Engineer: The target is a DUF5318 family protein from Actinomadura: MWSRRLIVEYGLARRAALAELQSGHLTMADACDAHPYLLRAAKYHGEPTDERCPVCRRERLTHVTYVYGDELGRYAGRVKTTDELAEMAHEYGEFRVYVVEVCQSCAWNHLTVSYVLGHGEHPAASGDEPR

The starting nanobody, numbered sequentially along its chain, is: EVQLVESGGGLVRAGGSLRLSCAASLRTSNYRLYAIGWFRQDPGKEREFVAAIALVDGTTSYPDSVKGRFTISKDNARNAVYLQMNNLKPEDTAVYYCAVVHILVVGSGDADYWGQGTQVTVSS

Predicted complex (target, then binder):
């Protein structure tokens, strides 16, 4: 896998959302609103984790990873595995990876991390591939 | 509560340019999992994905048919998303819709909210 660049951690936003739930300023409907497509991705392509859902505390969270970028065209927004990311990082100059935690029971969902992958060359460029 | 208002459509000659605008906002704690997108449709055909910009970080996406000619951008101060369309061709003629769409399905033609549409007509 190519080195991850421009890493963004969403832990502060996640903590704030949970605090808003605790205080009653955020409803379950506003926070446990995993889209049907996200729940399907979690079921069929999700990667299990050891962490329990912070809301229901009964189910372990599943990670769903997806990608976006100018160079991806029709592949933008697709769920990917670690092996697929490594291959894409070799083929594309730049794209962004997003990891979402999902509870398949209560529909809690939240971004965990995002980062950039790719070899750094544009599609029209030739020659050198940086390492 | 989402309001999507498109503007900027019109008639232009082939090779010309237009800029579409969409005013949009969302009220969910998970707005970062959504994009604002542009779709287009001729009568009797399925809607076609044109461009999207992710609300999380402004990452953009385009199909090959418009890549290099169309540019989507966002102005957070104005709560507006723009589609700059350059080198327009007659086949770009369509009704253009702004939409709020989940990031996982941006290319599928599905959306949670749609605008009313603005006509773009490209003459030869």
């Amino acid at each position: 896998m190519w080195s991850r660049r421009l890493i963004v951690e969403y832990g502060l936003a996640r903590r704030a959302a949970l605090a808003e739930l605790q205080s009653g300023h955020l409803t379950m409907a506003d926070a446990c609103d995993a889209h049907p497509y996200l729940l399907r991705a979690a079921k069929y392509h999700g990667e299990p984790t050891d962490e329990r859902c912070p809301v229901c505390r009964r189910e372990r969270l599943t990670h769903v990873t997806y990608v976006y970028g100018d160079e991806l065209g029709r592949y933008a927004g697709r769920v990917k595995t670690t092996d697929e990311l490594a291959e894409m990082a070799h083929e594309y100059g730049e794209f962004r990876v997003y990891v979402v935690e999902v509870c398949q029971s209560c529909a809690w969902n939240h971004l965990t991390v995002s980062y950039v992958l790719g070899h750094g060359e544009h599609p029209a460029a030739s020659g050198d591939e940086p390492r | 509560e989402v309001q999507l208002v498109e503007s900027g459509g019109g008639l232009v000659r082939a090779g010309g340019s237009l800029r579409l605008s969409c005013a949009a906002s969302l009220r969910t704690s998970n707005y970062r999992l959504y994009a604002i997108g542009w779709f287009r449709q001729d009568p009797g055909k399925e809607r076609e994905f044109v461009a999207a910009i992710a609300l999380v970080d402004g990452t953009t996406s385009y199909p090959d048919s418009v890549k290099g000619r169309f540019t989507i951008s966002k102005d957070n101060a104005r709560n507006a998303v723009y589609l700059q369309m350059n080198n327009l061709k007659p086949e770009d003629t369509a009704v253009y819709y702004c939409a709020v769409v989940h990031i996982l399905v941006v290319g599928s033609g599905d959306a949670d909210y749609w605008g009313q549409g603005t006509q773009v007509t490209v003459s030869s």

Analyst: All structures and binding effects here are predicted, not measured.

Engineer: What does Y34M do in the binder's CDR1?

Analyst: It is expected to reduce affinity. Both tyrosine and methionine only graze the target's His35, but the binder's Ser29 and Asn30 lose contacts with target Leu26, Ala31 and Asn109. The aromatic ring may help hold the loop in position.

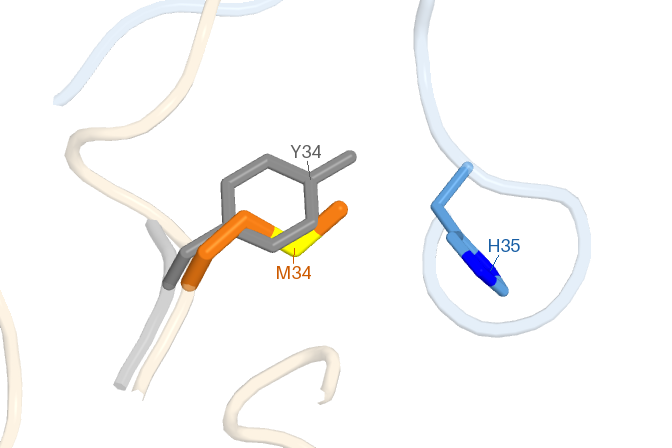
Y34M beside target His35, with the old side chain gray, the new one orange and the target blue. These views use one predicted model apiece and draw its polar contacts as dashes; the description keeps to bonds found in a majority of the models.

Engineer: And L104Y, in CDR3?

Analyst: The predicted effect is negative. Tyrosine keeps leucine's contacts with target Leu38 and Tyr66 and adds His35. However, the binder's Ile103 shifts from target Tyr66 to Tyr98, and its Arg32 leaves target Leu111, suggesting that the larger ring disturbs the surrounding fit.

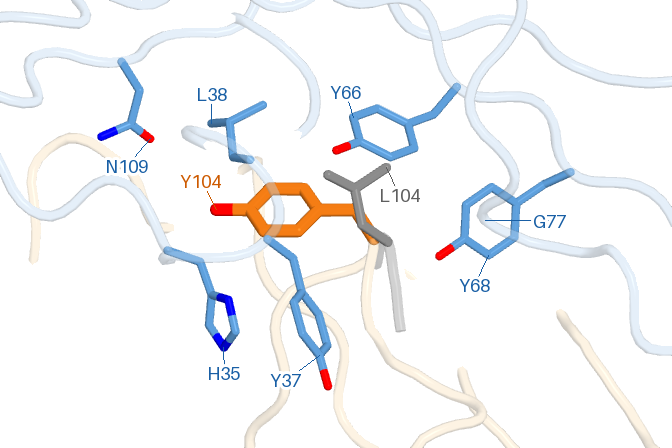
L104Y among target His35, Leu38 and Tyr66.

Engineer: How does D57F fare in CDR2?

Analyst: It is predicted to bind far worse. The binder's Asp57 forms a salt bridge with target Arg96 and a hydrogen bond with Tyr98. Phenylalanine can supply neither, a plausible cause, though the variant has no reliable modelled placement to inspect.

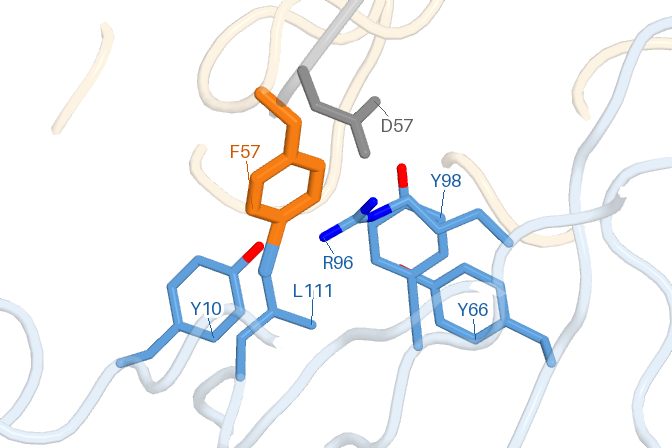
D57F near target Arg96 and Tyr98.

Engineer: What about Y34D, in CDR1?

Analyst: The modelled interface deteriorates. Tyrosine's light touch on target His35 gives way to no consistent contact, while the binder's Thr28 and Asn30 lose links to target Asp33, Ala31 and Asn109. A hydrophobic and a charged replacement both disturb these loop contacts, consistent with a supporting role for the ring.

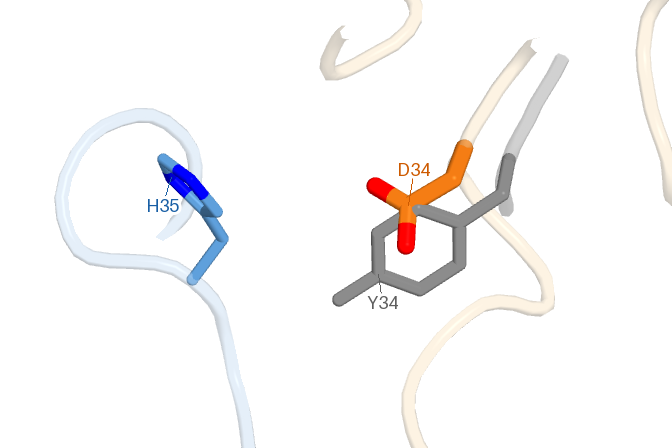
Y34D beside target His35.

Engineer: What happens with N30V, in the same loop?

Analyst: Predicted binding is about the same, and the starting design remains the baseline. Asparagine's hydrogen bonds to target Ala31 and Asp33 give way to valine resting against Asp30. Neighboring contacts also disappear, but the binder's Arg32 and Ser61 gain hydrogen bonds to the target backbone, which may compensate.

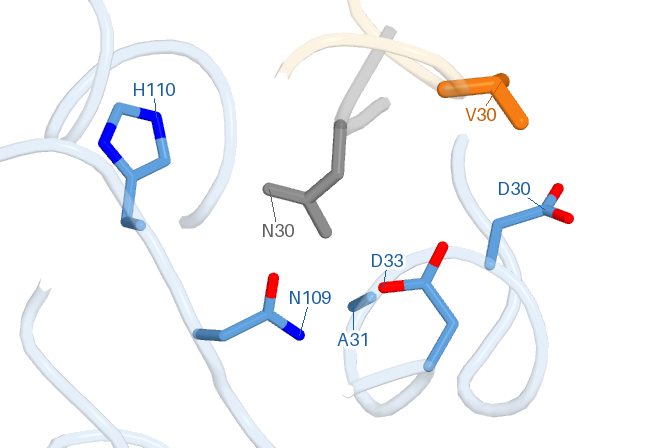
N30V near target Asp30, Ala31 and Asp33.

Engineer: And L33R, also in CDR1?

Analyst: This change is expected to reduce affinity sharply. The binder's Leu33 nestles against target Val100 and Leu111, whereas the arginine variant has no dependable bound structure. That hydrophobic patch probably accommodates a long, charged side chain poorly.

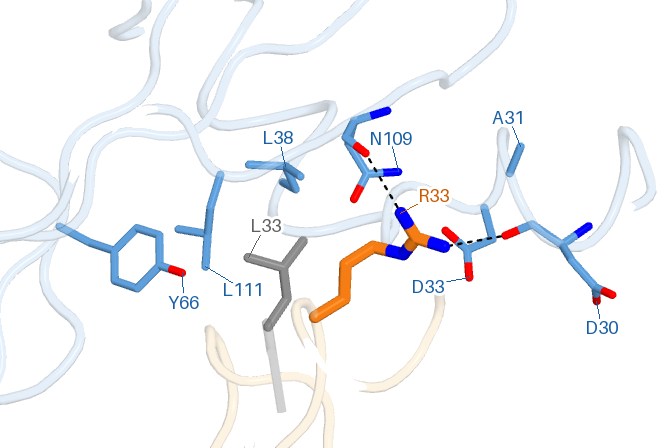
L33R near target Leu38, Tyr66 and Leu111.

Engineer: How does V105A turn out in CDR3?

Analyst: It is predicted to bind better and becomes the baseline. Alanine still touches target Tyr37, and the binder's Leu104 now reaches that ring too. Binder Ala54 gains contact with target Tyr68, although binder Ile103 loses its backbone hydrogen bond there. The smaller side chain may let the loop settle closer.

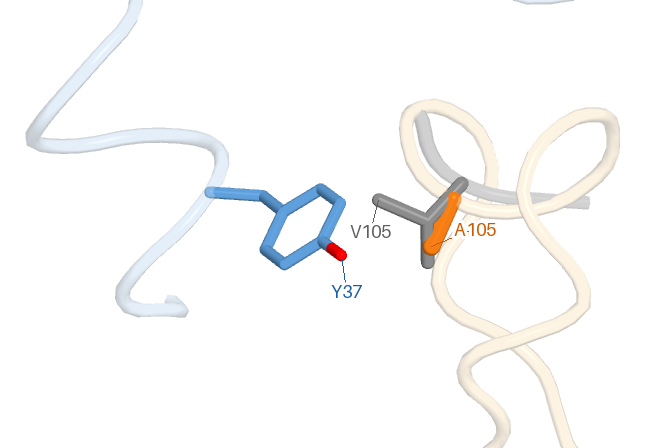
V105A beside target Tyr37.

Engineer: What does S29Y do in CDR1?

Analyst: The predicted effect is positive, so it joins the baseline. Serine touches target Leu26 and hydrogen-bonds to the backbone of Asp30. Tyrosine gives up that bond but spans Leu26 and Ala17. The broader hydrophobic contact seems to outweigh the losses, which include the binder's Arg32 and Val56 leaving target Tyr10.

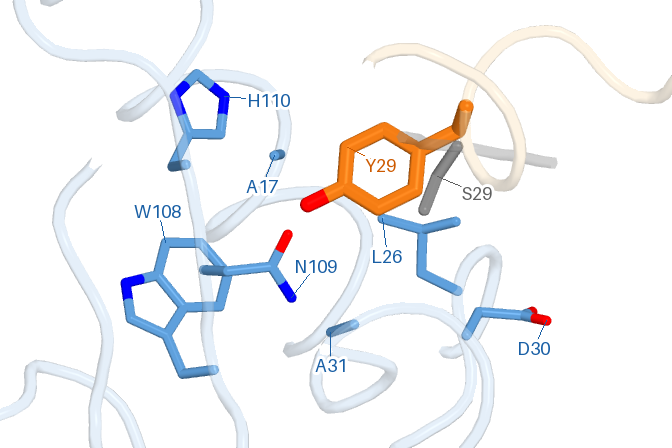
S29Y near target Ala17, Leu26 and Asp30.

Engineer: What about A54M/D57F/D110M, across CDR2 and CDR3?

Analyst: The modelled interface deteriorates greatly. Binder Met54 adds target Tyr66 to alanine's contact with Tyr68. Binder Phe57 still lies against target Tyr98 but lacks aspartate's hydrogen bond, and binder Met110 only brushes target Tyr37, to which aspartate hydrogen-bonds. D57F is a likely contributor given its effect alone, but this trial cannot apportion the loss.

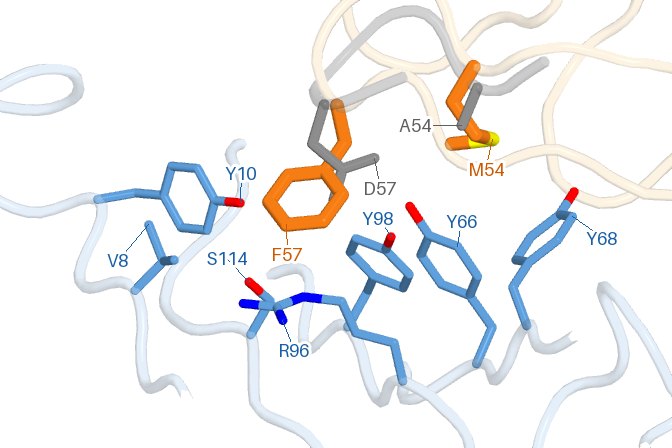
A54M/D57F near target Tyr66, Tyr68, Arg96 and Tyr98.

Engineer: And N30R/A54V/G107M, with a change in each CDR?

Analyst: Together they are expected to enhance affinity, and all enter the baseline. Binder Val54 keeps alanine's contact with target Tyr68 and adds Tyr98. Binder Met107 lies against target Arg74, which glycine hardly reaches. Binder Arg30 loses asparagine's hydrogen bonds to target Asp30 and Asp33, while new ones form from the binder's Ser61, Ile103 and Ser108. Added nonpolar contact may help, but no single change can take the credit.

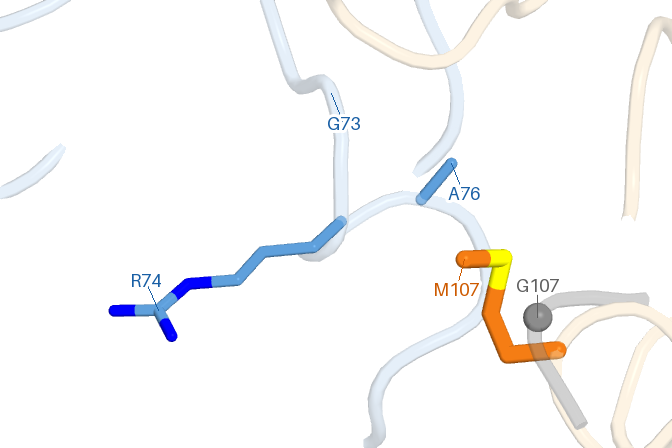
G107M near target Gly73, Arg74 and Ala76.

Engineer: How does S108F fare in CDR3?

Analyst: The predicted effect is neutral, so the baseline keeps serine. Its hydrogen bond to target Tyr37 is exchanged for contact between aromatic rings, and binder Arg30 gains a salt bridge with target Asp30. The trade appears roughly even.

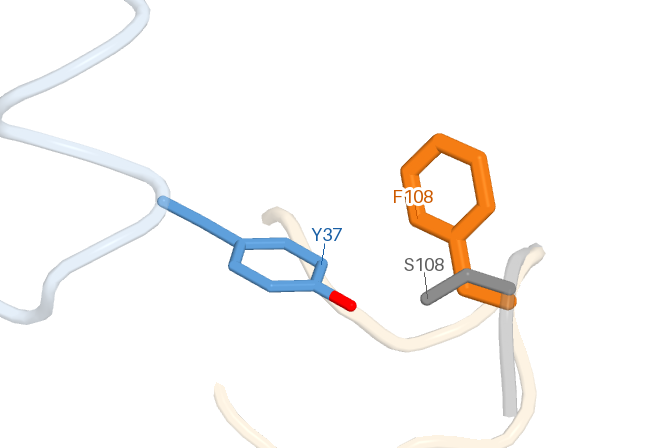
S108F beside target Tyr37.

Engineer: What about A105V, restoring the original CDR3 residue?

Analyst: It is predicted to bind worse, and alanine stays. Valine also touches target Tyr37, but the binder's Leu104 and Ser108 both lose hold of that residue. New salt bridges from binder Arg27 and Arg30 to target Asp30 apparently fail to compensate. This supports the idea that a small residue leaves its neighbors room.

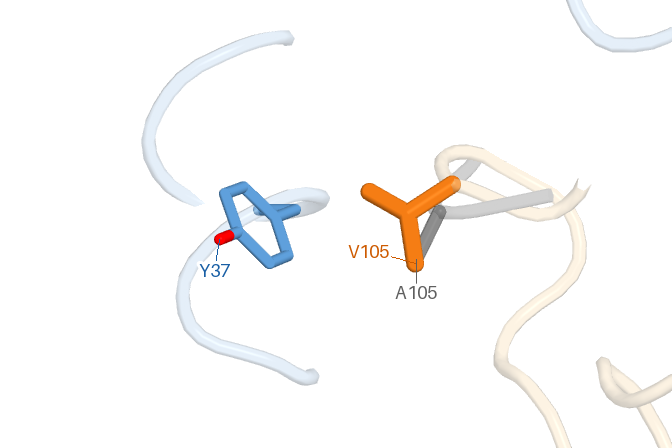
A105V beside target Tyr37.

Engineer: What does Y29F do in CDR1?

Analyst: Expected affinity hardly moves, and tyrosine stays. Phenylalanine preserves the contacts with target Ala17 and Leu26 and adds Ala31. The ring, rather than its hydroxyl, seems to be what matters here.

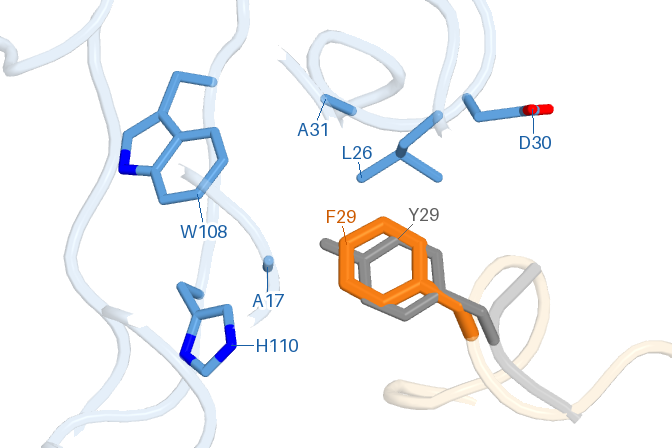
Y29F near target Ala17, Leu26 and Ala31.

Engineer: And L33N/M107Y/D110R, across CDR1 and CDR3?

Analyst: The predicted effect is negative, so none is kept. Binder Asn33 trades leucine's hydrophobic contacts with target Val100 and Leu111 for a hydrogen bond to Asn109. Binder Tyr107 meets target Arg74 as methionine does. Binder Arg110 only skims target Tyr37, which loses its hydrogen bonds from the binder's Asp110 and Ser108. Either disrupted patch could explain the result.

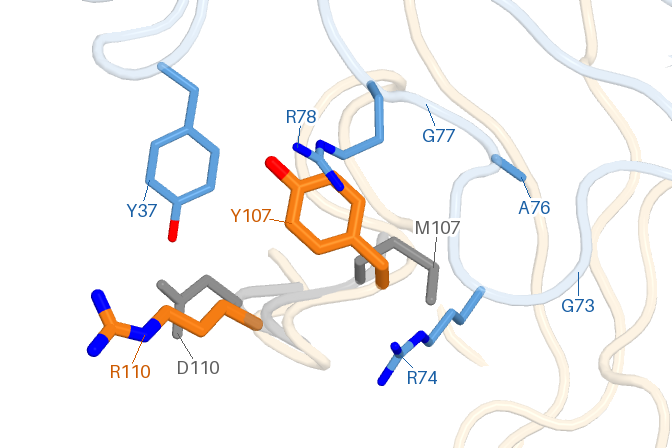
M107Y/D110R near target Tyr37 and Arg74.

Engineer: How does T60H turn out in CDR2?

Analyst: It is predicted to bind about as well, leaving the baseline unchanged. Both residues hydrogen-bond to target Asp70, including a backbone-to-backbone bond that needs no particular side chain. That may explain the tolerance.

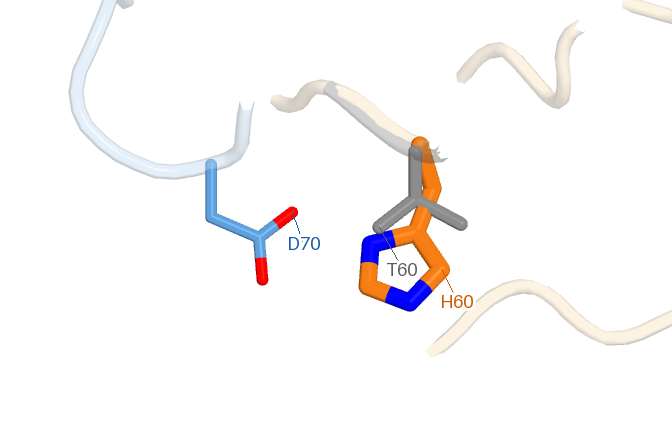
T60H beside target Asp70.

Engineer: What happens with R32N, in CDR1?

Analyst: Predicted affinity is essentially unchanged, and arginine stays. Its salt bridge with target Asp33 and hydrogen bonds to Asn109 give way to a faint touch on Leu111, and binder Tyr29 leaves target Ala17 and Leu26. Binder Arg30 gains a salt bridge with target Asp30, but the contacts do not readily explain why these losses cost so little.

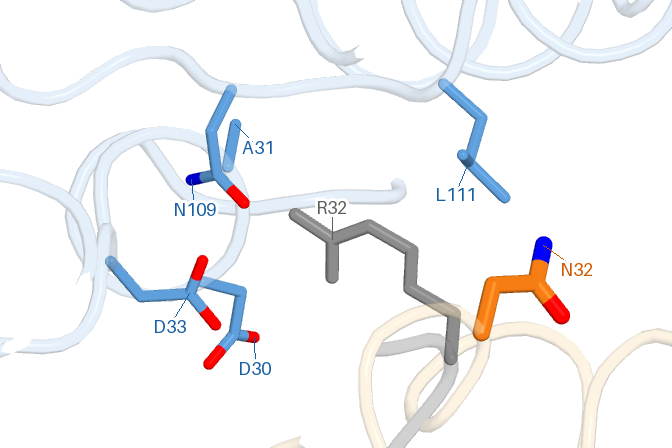
R32N near target Asp33, Asn109 and Leu111.

Engineer: Which design is best overall?

Analyst: The one carrying S29Y/N30R/A54V/V105A/G107M. It is predicted to bind far better than the start, with a confidently modelled interface. Its sequence is: EVQLVESGGGLVRAGGSLRLSCAASLRTYRYRLYAIGWFRQDPGKEREFVAAIVLVDGTTSYPDSVKGRFTISKDNARNAVYLQMNNLKPEDTAVYYCAVVHILAVMSGDADYWGQGTQVTVSS

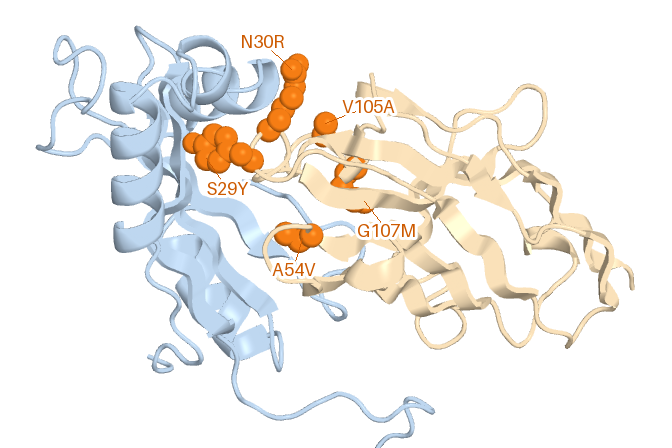
The final complex, with the target pale blue, the binder pale orange and side chains that differ from the start as orange spheres.

Engineer: What does this target want from a binder?

Analyst: The predictions favor hydrophobic contacts alongside well-placed polar groups. In CDR1, that means an aromatic ring at position 29 against target Ala17 and Leu26, leucine at 33 against target Val100 and Leu111, and tyrosine at 34, probably as loop support. In CDR2, they favor aspartate at 57, facing target Arg96 and Tyr98. In CDR3, they favor leucine at 104 beside a small alanine at 105, both meeting target Tyr37.

The binder's Val54, Met107 and Asp110 also belong to the preferred interface, though their evidence comes only from combined changes. Binder positions 30, 32, 60 and 108 tolerate the single replacements tried. The predictions argue most strongly against arginine at binder position 33 and phenylalanine at 57, and also against methionine or aspartate at 34 and extra bulk at 104 or 105.